# A nanobody against an acidic patch on a YjbQ family protein

A surface crowded with carboxylates poses a chemical problem: any partner that displaces water from these groups must make up for their lost hydration, while also fitting the nonpolar side chains between them. This site, on a YjbQ family protein from Thermoprotei, is such a surface, and the binder is a 116-residue nanobody. The structures and binding effects described here come from computation, and none has been observed experimentally.

Target sequence (possibly a single domain): MPNVLEIPMKGEYDVYDITHEISKYAKENNVQNGIIIVYSKDPLVRFITIEYDADLLLDFKKLLSEIAGDNRFLKASILSPSITIPVINGRLELGSFQQIVVLDLNEREGTRKICFLAVEY

Starting nanobody: QVQLVESGGGLVRTGGSLRLSCAASGSDFSNYAFKWYRQAPGLQREWIATIGKSGGVLYASSVEGRFTGSRENEETVYLYLNNLEPEDTAVYYCEVRKYGSDESYWGQGTQVTVSS

Computed backbone of the complex, before any changes:
């Protein structure tokens, strides 16, 4: 797994469960105990930990609009450009019922770059 | 008393297909999601799909494109397993979980075995 992953995404609140790719990165880089930082320099690519459920994700989009209105950069500003995931004994330390989800707030389809950085203990 | 029963597992050759079913009883499941998991010997249970109350389905990337979920009604969901590989061998579990709650129920699982 490279330390930069390119994902084709559709824009317009498209979502992608990246949990498998993070697990693969940890395994391929033999990360046993440490932290994986997942981030993007794209100002309209954000990360959340949430159940990967179509109804819940639709409600999340509505919540963003209720809080931030129509401005996609304002929506991005209240979400995280990065996420930190502990790795213990080679396994991601996620909460119950959670996936790591990439949210694409860009208008148009395109390739999004997602970066991984491991820090081991 | 809530009960979930998975069925439809079995032995199938590589490249084959199966349809799994999960039937829930004992409550009103209109505000519940159904989730499919699998667990291979010696591995952690892996989430593979969630079928929301409105019937929309999202998949783990490991199975997307090969597996298809559907919701027949409030109480019954299916998982169609296509192009099966030996790596898909596992016990497949159904969970039903109420929205906005940590209330959930599990079935006993159904075995899927994929041979060469």
């Amino acid at each position: 797994m490279p330390n930069v992953l390119e994902i084709p995404m559709k824009g317009e609140y498209d979502v992608y469960d990246i949990t498998h790719e993070i697990s693969k990165y940890a395994k391929e880089n033999n990360v046993q105990n440490g932290i994986i930082i997942v981030y993007s320099k794209d100002p309209l690519v954000r990360f959340i930990t949430i159940e990967y459920d179509a109804d819940l994700l639709l409600d999340f989009k509505k919540l963003l609009s209720e809080i931030a209105g129509d401005n996609r950069f304002l929506k991005a500003s209240i979400l995280s450009p990065s996420i930190t995931i502990p790795v213990i004994n080679g396994r991601l330390e996620l909460g119950s019922f959670q996936q790591i989800v990439v949210l694409d707030l860009n208008e148009r389809e395109g390739t999004r770059k997602i970066c991984f950085l491991a820090v081991e203990y | 008393q809530v009960q979930l029963v998975e069925s439809g597992g079995g032995l199938v050759r590589t490249g084959g297909s199966l349809r799994l079913s999960c039937a829930a009883s004992g409550s009103d499941f209109s505000n519940y999601a159904f989730k499919w998991y699998r667990q291979a010997p010696g591995l952690q249970r892996e989430w593979i799909a969630t079928i929301g109350k409105s019937g929309g389905v999202l998949y783990a990337s490991s199975v997307e494109g090969r597996f298809t979920g559907s919701r027949e009604n409030e109480e019954t969901v299916y998982l169609y397993l296509n192009n099966l590989e030996p790596e898909d061998t596992a016990v497949y579990y159904c969970e039903v979980r109420k929205y906005g709650s940590d209330e959930s129920y599990w079935g006993q699982g159904t075995q899927v075995t994929v041979s060469s």

Residues are numbered sequentially along each chain, rather than by an antibody scheme. On the target, a loop carrying E51, Y52 and D53 runs into a helix bearing A54, D55, L58 and D59. F97 and R91 lie in other loops.

At the start, the binder's K35 (CDR1) and R97 (CDR3) form salt bridges with target E51. Its CDR2 lies along target residues 52 to 55, and its Y99 (CDR3) hydrogen-bonds to target D53 and D55. Each mutant is compared with the working design, the best found up to that point.

## K to R at position 53 and G to R at position 56

This mutant is superior by the score and becomes the working design. In CDR2, R53 keeps the lysine's backbone hydrogen bond to target D55 and adds a salt bridge to D59. Where glycine only grazed target A54, R56 rests against target A54 and L58 and pairs with D55.

The added ion pairs plausibly outweigh a few losses, including binder Y99's hydrogen bond to D55, although neither swap can be credited alone.

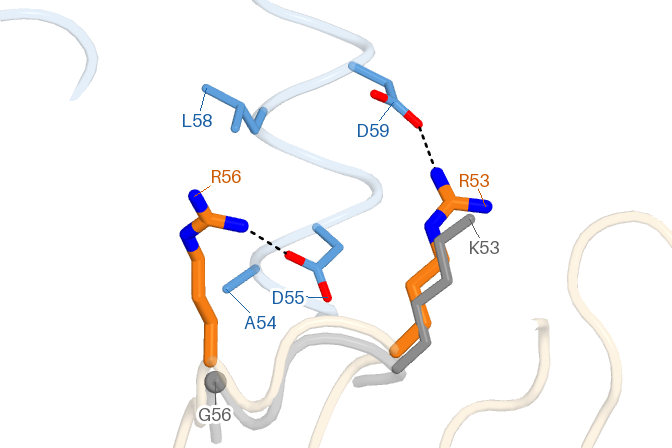
The swaps at positions 53 and 56, with old side chains in gray, new ones in orange, and target A54, D55, L58 and D59 in blue. Dashes in these pictures mark polar contacts in a single prediction; some don't hold up in repeat predictions, and the text doesn't count them.

## Y to E at position 99

The mutant is far inferior by the score. Tyrosine hydrogen-bonds to target D53 and lies against D53 and D55, whereas glutamate yields no reliable pose. Repulsion from those two aspartates is the likely cause.

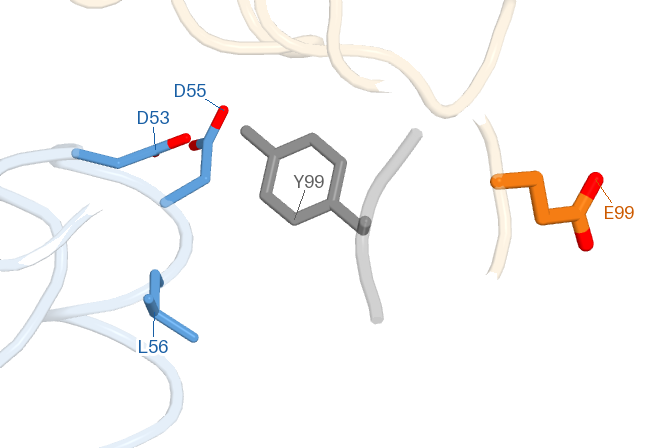
Y to E at position 99, overlaid on the earlier pose near target D53, D55 and L56.

## K to E at position 35

Reversing this charge gives a much inferior score, and the complex cannot be modelled with confidence. The swap removes a salt bridge to target E51 and presumably sets acid against acid.

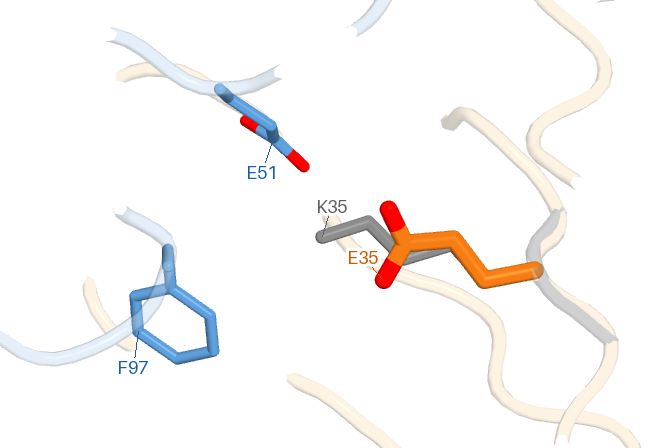
K to E at position 35, overlaid on the earlier pose near target E51 and F97.

## L to W at position 58

By the score, tryptophan is greatly inferior. The binder's leucine, in CDR2, nestles against target Y52, D53 and A54, and no dependable pose emerges after the swap. The indole may be too large for this space.

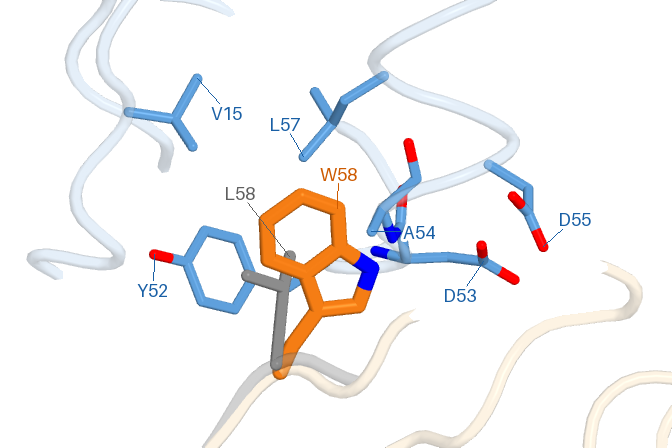
L to W at position 58, overlaid on the earlier pose near target Y52, D53 and A54.

## T to R at position 50 and D to E at position 102

Together these prove far inferior, with no convincing pose. Binder T50 in CDR2 sits against target D53, while D102 in CDR3 only brushes F97. Arginine might crowd the threonine's niche despite its complementary charge, but the swaps are not separated.

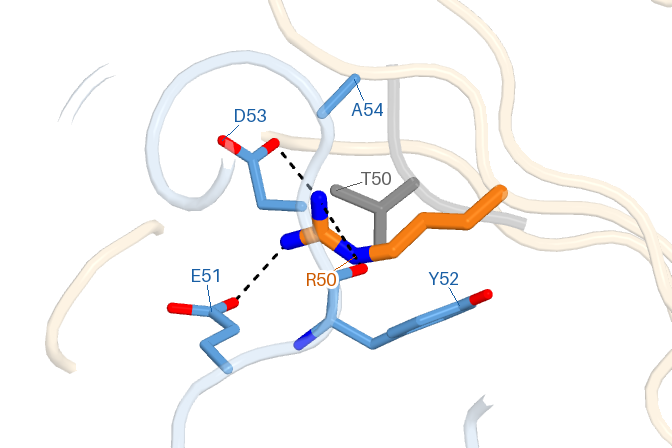
T to R at position 50, with target E51, Y52, D53 and A54.

## R to K at position 53 and R to F at position 56

The score marks this pair as much inferior. K53 keeps the backbone hydrogen bond to target D55 but loses the bridge to D59. F56 still touches A54 but gives up target L58 and the bridge to D55, and binder T50 loses contact with D53. Nonpolar bulk seems a poor substitute for the two ion pairs.

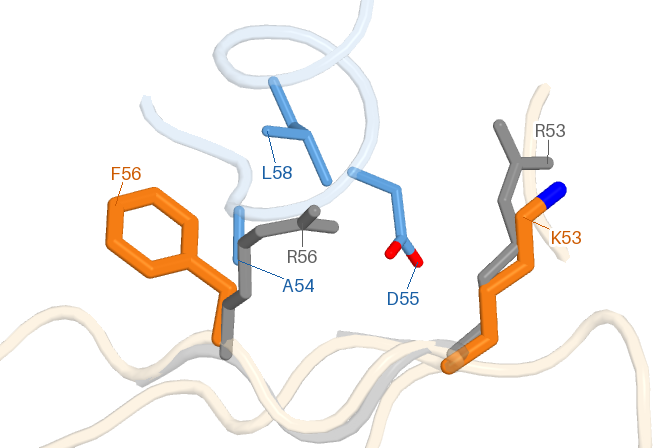
The swaps at positions 53 and 56 near target A54, D55 and L58, with the old binder overlaid on the new pose.

## L to N at position 58

Asparagine is far inferior by the score and leaves the pose uncertain. Though close to leucine in size, its polar amide probably cannot replace the hydrocarbon contact with target Y52, D53 and A54.

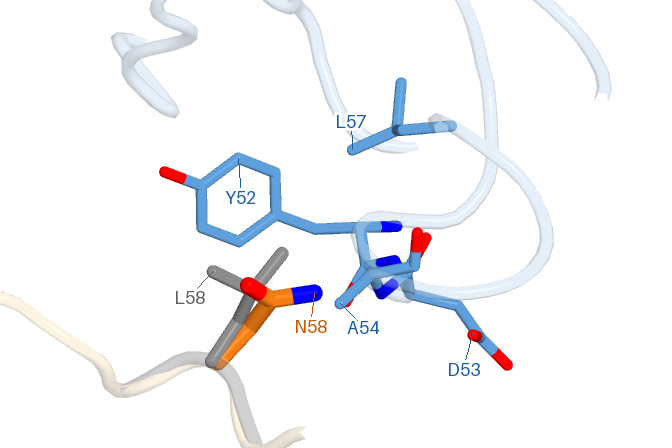
L to N at position 58, overlaid on the earlier pose near target Y52, D53 and A54.

## L to I at position 58

This mutant is inferior, though less drastically. Isoleucine retains target Y52 but loses D53 and A54, and contact with D55 is gained by binder R56 and lost by Y99. With tryptophan and asparagine also scoring poorly, the position appears to need both leucine's nonpolar character and its shape.

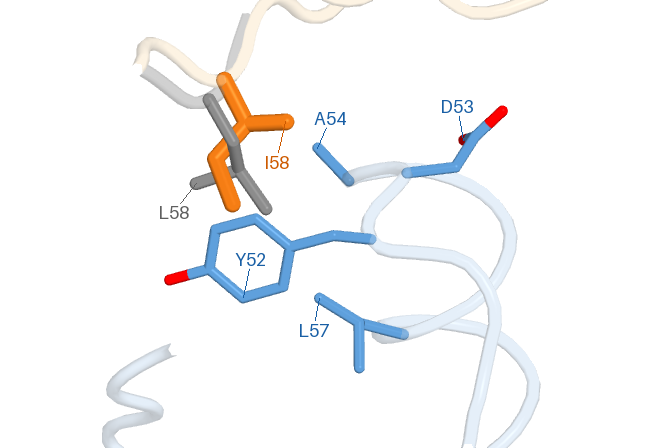
L to I at position 58, with target Y52, D53, A54 and L57.

## R to Y at position 53 and R to L at position 97

The result is greatly inferior by the score, and no trustworthy pose is found. The arginines bridged to target D59 and E51 respectively, with R97 also leaning on F97. Neutral replacements can form neither ion pair, though which loss matters more is unresolved.

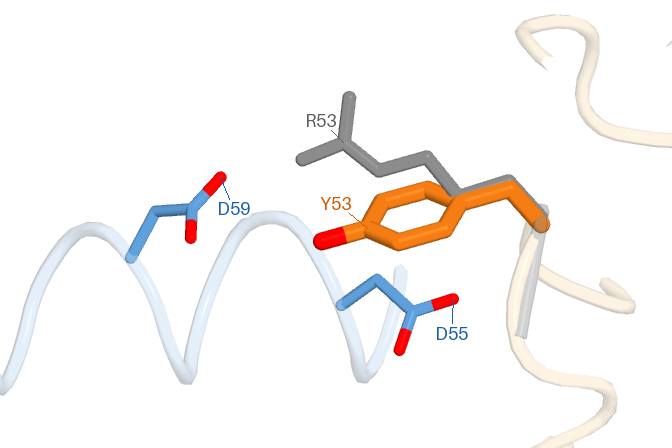
R to Y at position 53, overlaid on the earlier pose near target D55 and D59.

## S to Y at position 54 and R to N at position 97

This combination scores as far inferior and has no well-defined pose. Binder S54, in CDR2, holds target D55 through two hydrogen bonds, one involving backbone, and tyrosine may be too bulky to do so. Asparagine also lacks R97's charge for E51, so either swap could be responsible.

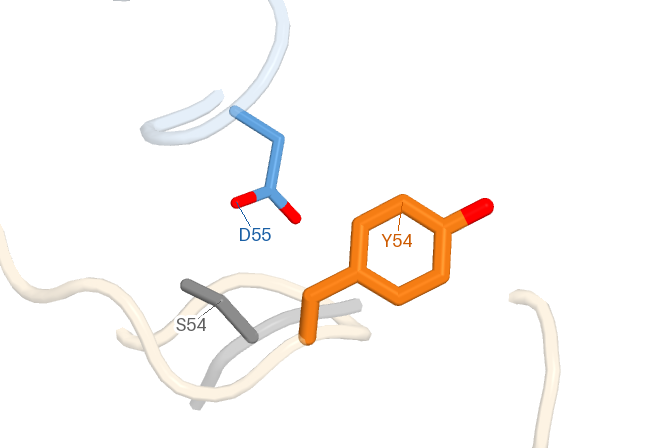
S to Y at position 54, with target D55.

## G to P at position 55 and Y to H at position 99

By the score, the mutant is much inferior. H99 keeps a hydrogen bond to target D53 but loses the tyrosine's packing on D53 and D55. In CDR2, P55 makes no lasting contact where glycine skimmed D55.

Binder S54 loses a hydrogen bond to D55, and R56 loses A54 and its salt bridge. New contacts, including binder R53 with D55 and S61 with target E21, apparently do not compensate. Proline may distort CDR2, but its effect is not isolated.

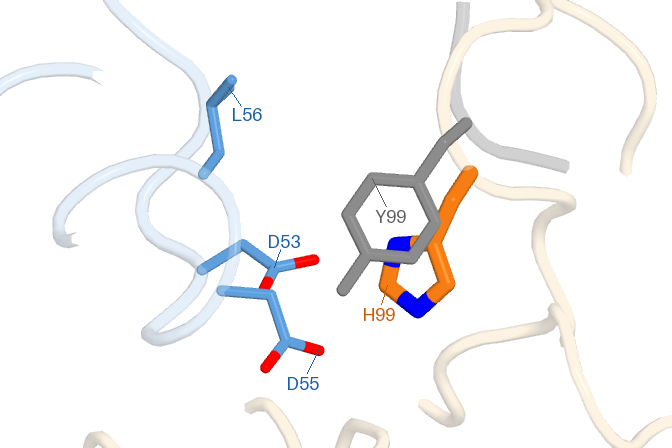
Y to H at position 99, with target D53, D55 and L56.

## R to D at position 53 and R to N at position 97

These swaps are far inferior by the score, and the binder cannot be placed reliably. Both arginine salt bridges are forfeited, and the new aspartate would face target D55 and D59, probably adding repulsion.

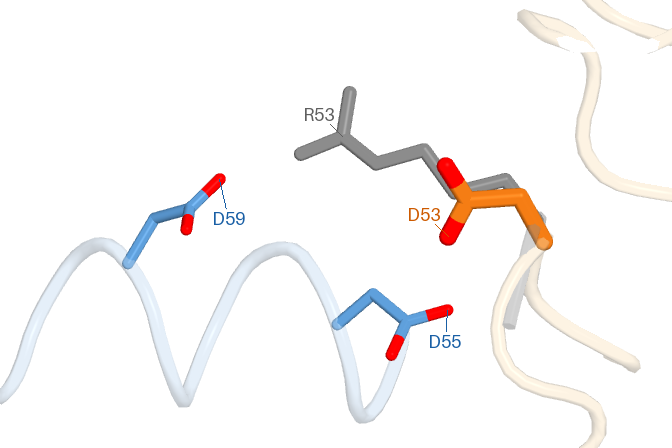
R to D at position 53, overlaid on the earlier pose near target D55 and D59.

## Y to L at position 99

The score is essentially unchanged, and the swap is not retained. Leucine still touches target D53, without the hydrogen bond or the contact with D55. The pose shifts: binder K35 loses its bridge to E51, R56 gains one to D59, and binder L58 trades D53 for L57. These exchanges may cancel, and tyrosine itself appears dispensable.

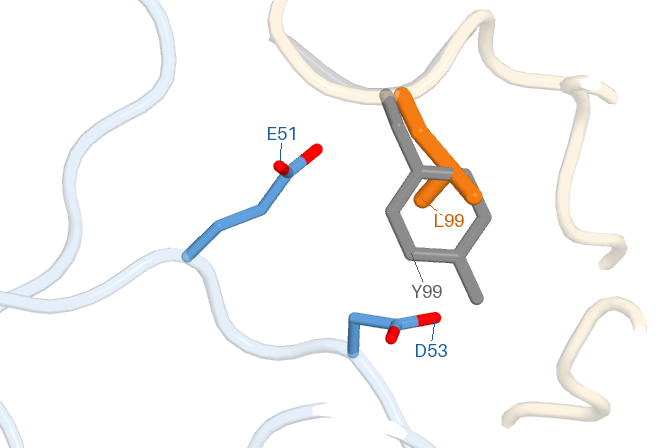
Y to L at position 99 near target E51 and D53, with the old binder overlaid on the new pose.

## A to N at position 33

This mutant is about level with the working design, which stays as it is. Alanine in CDR1 scarcely reaches target D53, whereas asparagine hydrogen-bonds to both E51 and D53. The new bonds may only repay the cost of removing water from these groups.

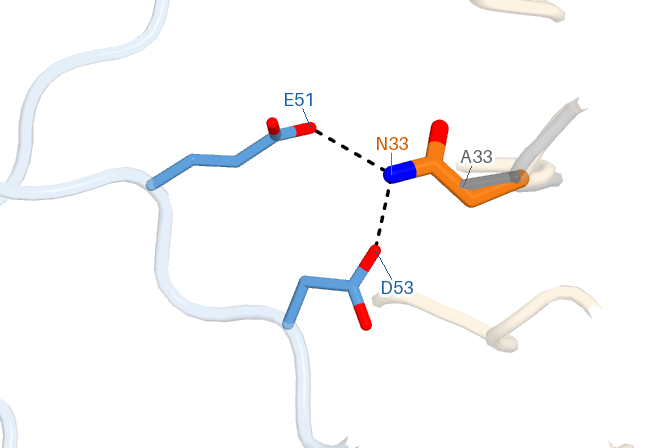
A to N at position 33, with target E51 and D53.

## K to T at position 35 and G to H at position 52

The score is far inferior, with no credible pose. Threonine cannot reproduce the lysine's bridge to target E51. Histidine adds a ring in CDR2 where glycine lay just within reach of D53 and D55. Lost charge, crowding or both could explain the result.

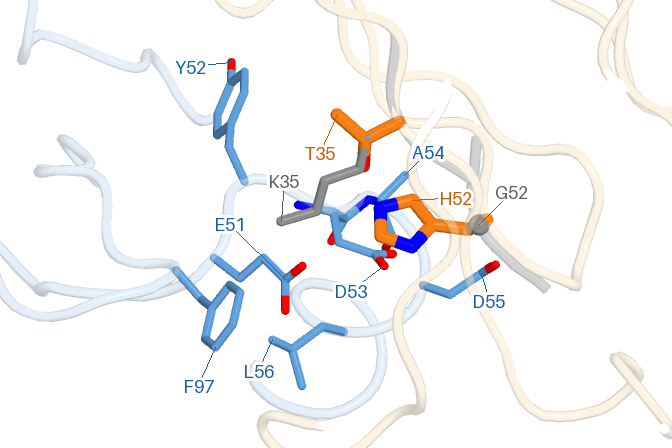
The swaps at positions 35 and 52, overlaid on the earlier pose near target E51, D53 and D55.

## E to M at position 95

Methionine is superior by the score and is carried forward. The glutamate in CDR3 hardly met target F97, but methionine packs against its ring, and framework Q44 regains contact with target R91. A flexible thioether suits an aromatic neighbour, and removing negative charge near an acidic site may also help.

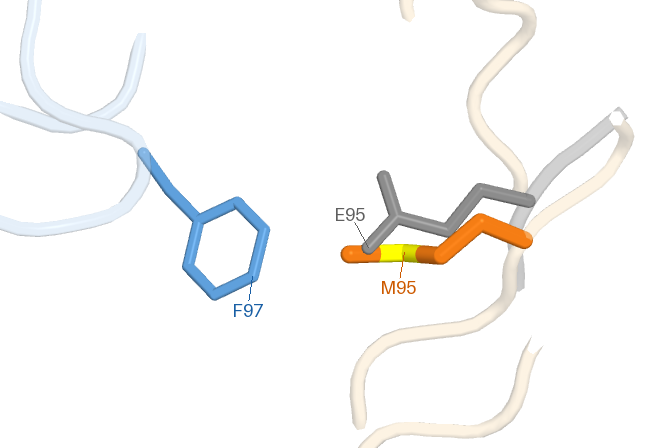
E to M at position 95, with target F97.

## What this target wants from a binder

The best design carries R53, R56 and M95. It is far superior to the start by the score, and its predicted interface is moderately confident.

Final nanobody: QVQLVESGGGLVRTGGSLRLSCAASGSDFSNYAFKWYRQAPGLQREWIATIGRSGRVLYASSVEGRFTGSRENEETVYLYLNNLEPEDTAVYYCMVRKYGSDESYWGQGTQVTVSS

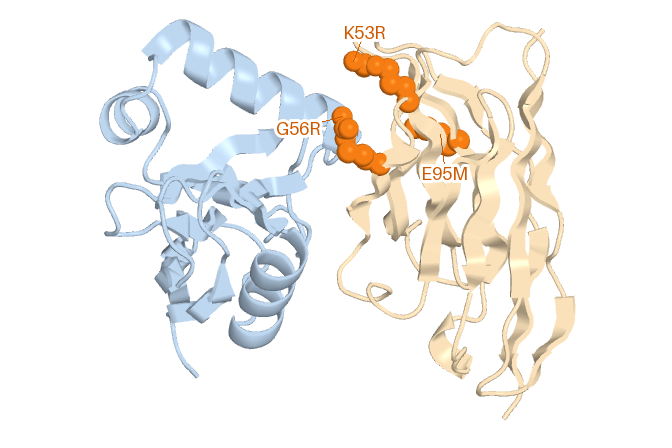
The final complex, with the target in pale blue, the binder in pale orange and the changed side chains as orange spheres.

The predictions favor positive charge facing the target's acids: binder K35 and R97 at E51, and arginines at 53 and 56 beside D55. R53's bridge to D59 is absent from the final model, where binder Y99 hydrogen-bonds to that residue instead. The evidence for the arginines comes only from paired swaps.

The models also favor fitted nonpolar contacts, with binder L58 against target Y52, D53 and A54, and M95 against F97. Framework W47 adds packing on Y52, and position 99 accepts tyrosine or leucine. The small CDR2 residues T50, G52, S54 and G55 seem worth keeping, although none was changed alone.

The predictions disfavor acids at binder positions 35 and 99, extra bulk, polarity or altered branching at 58, and combinations that strip away the salt bridges.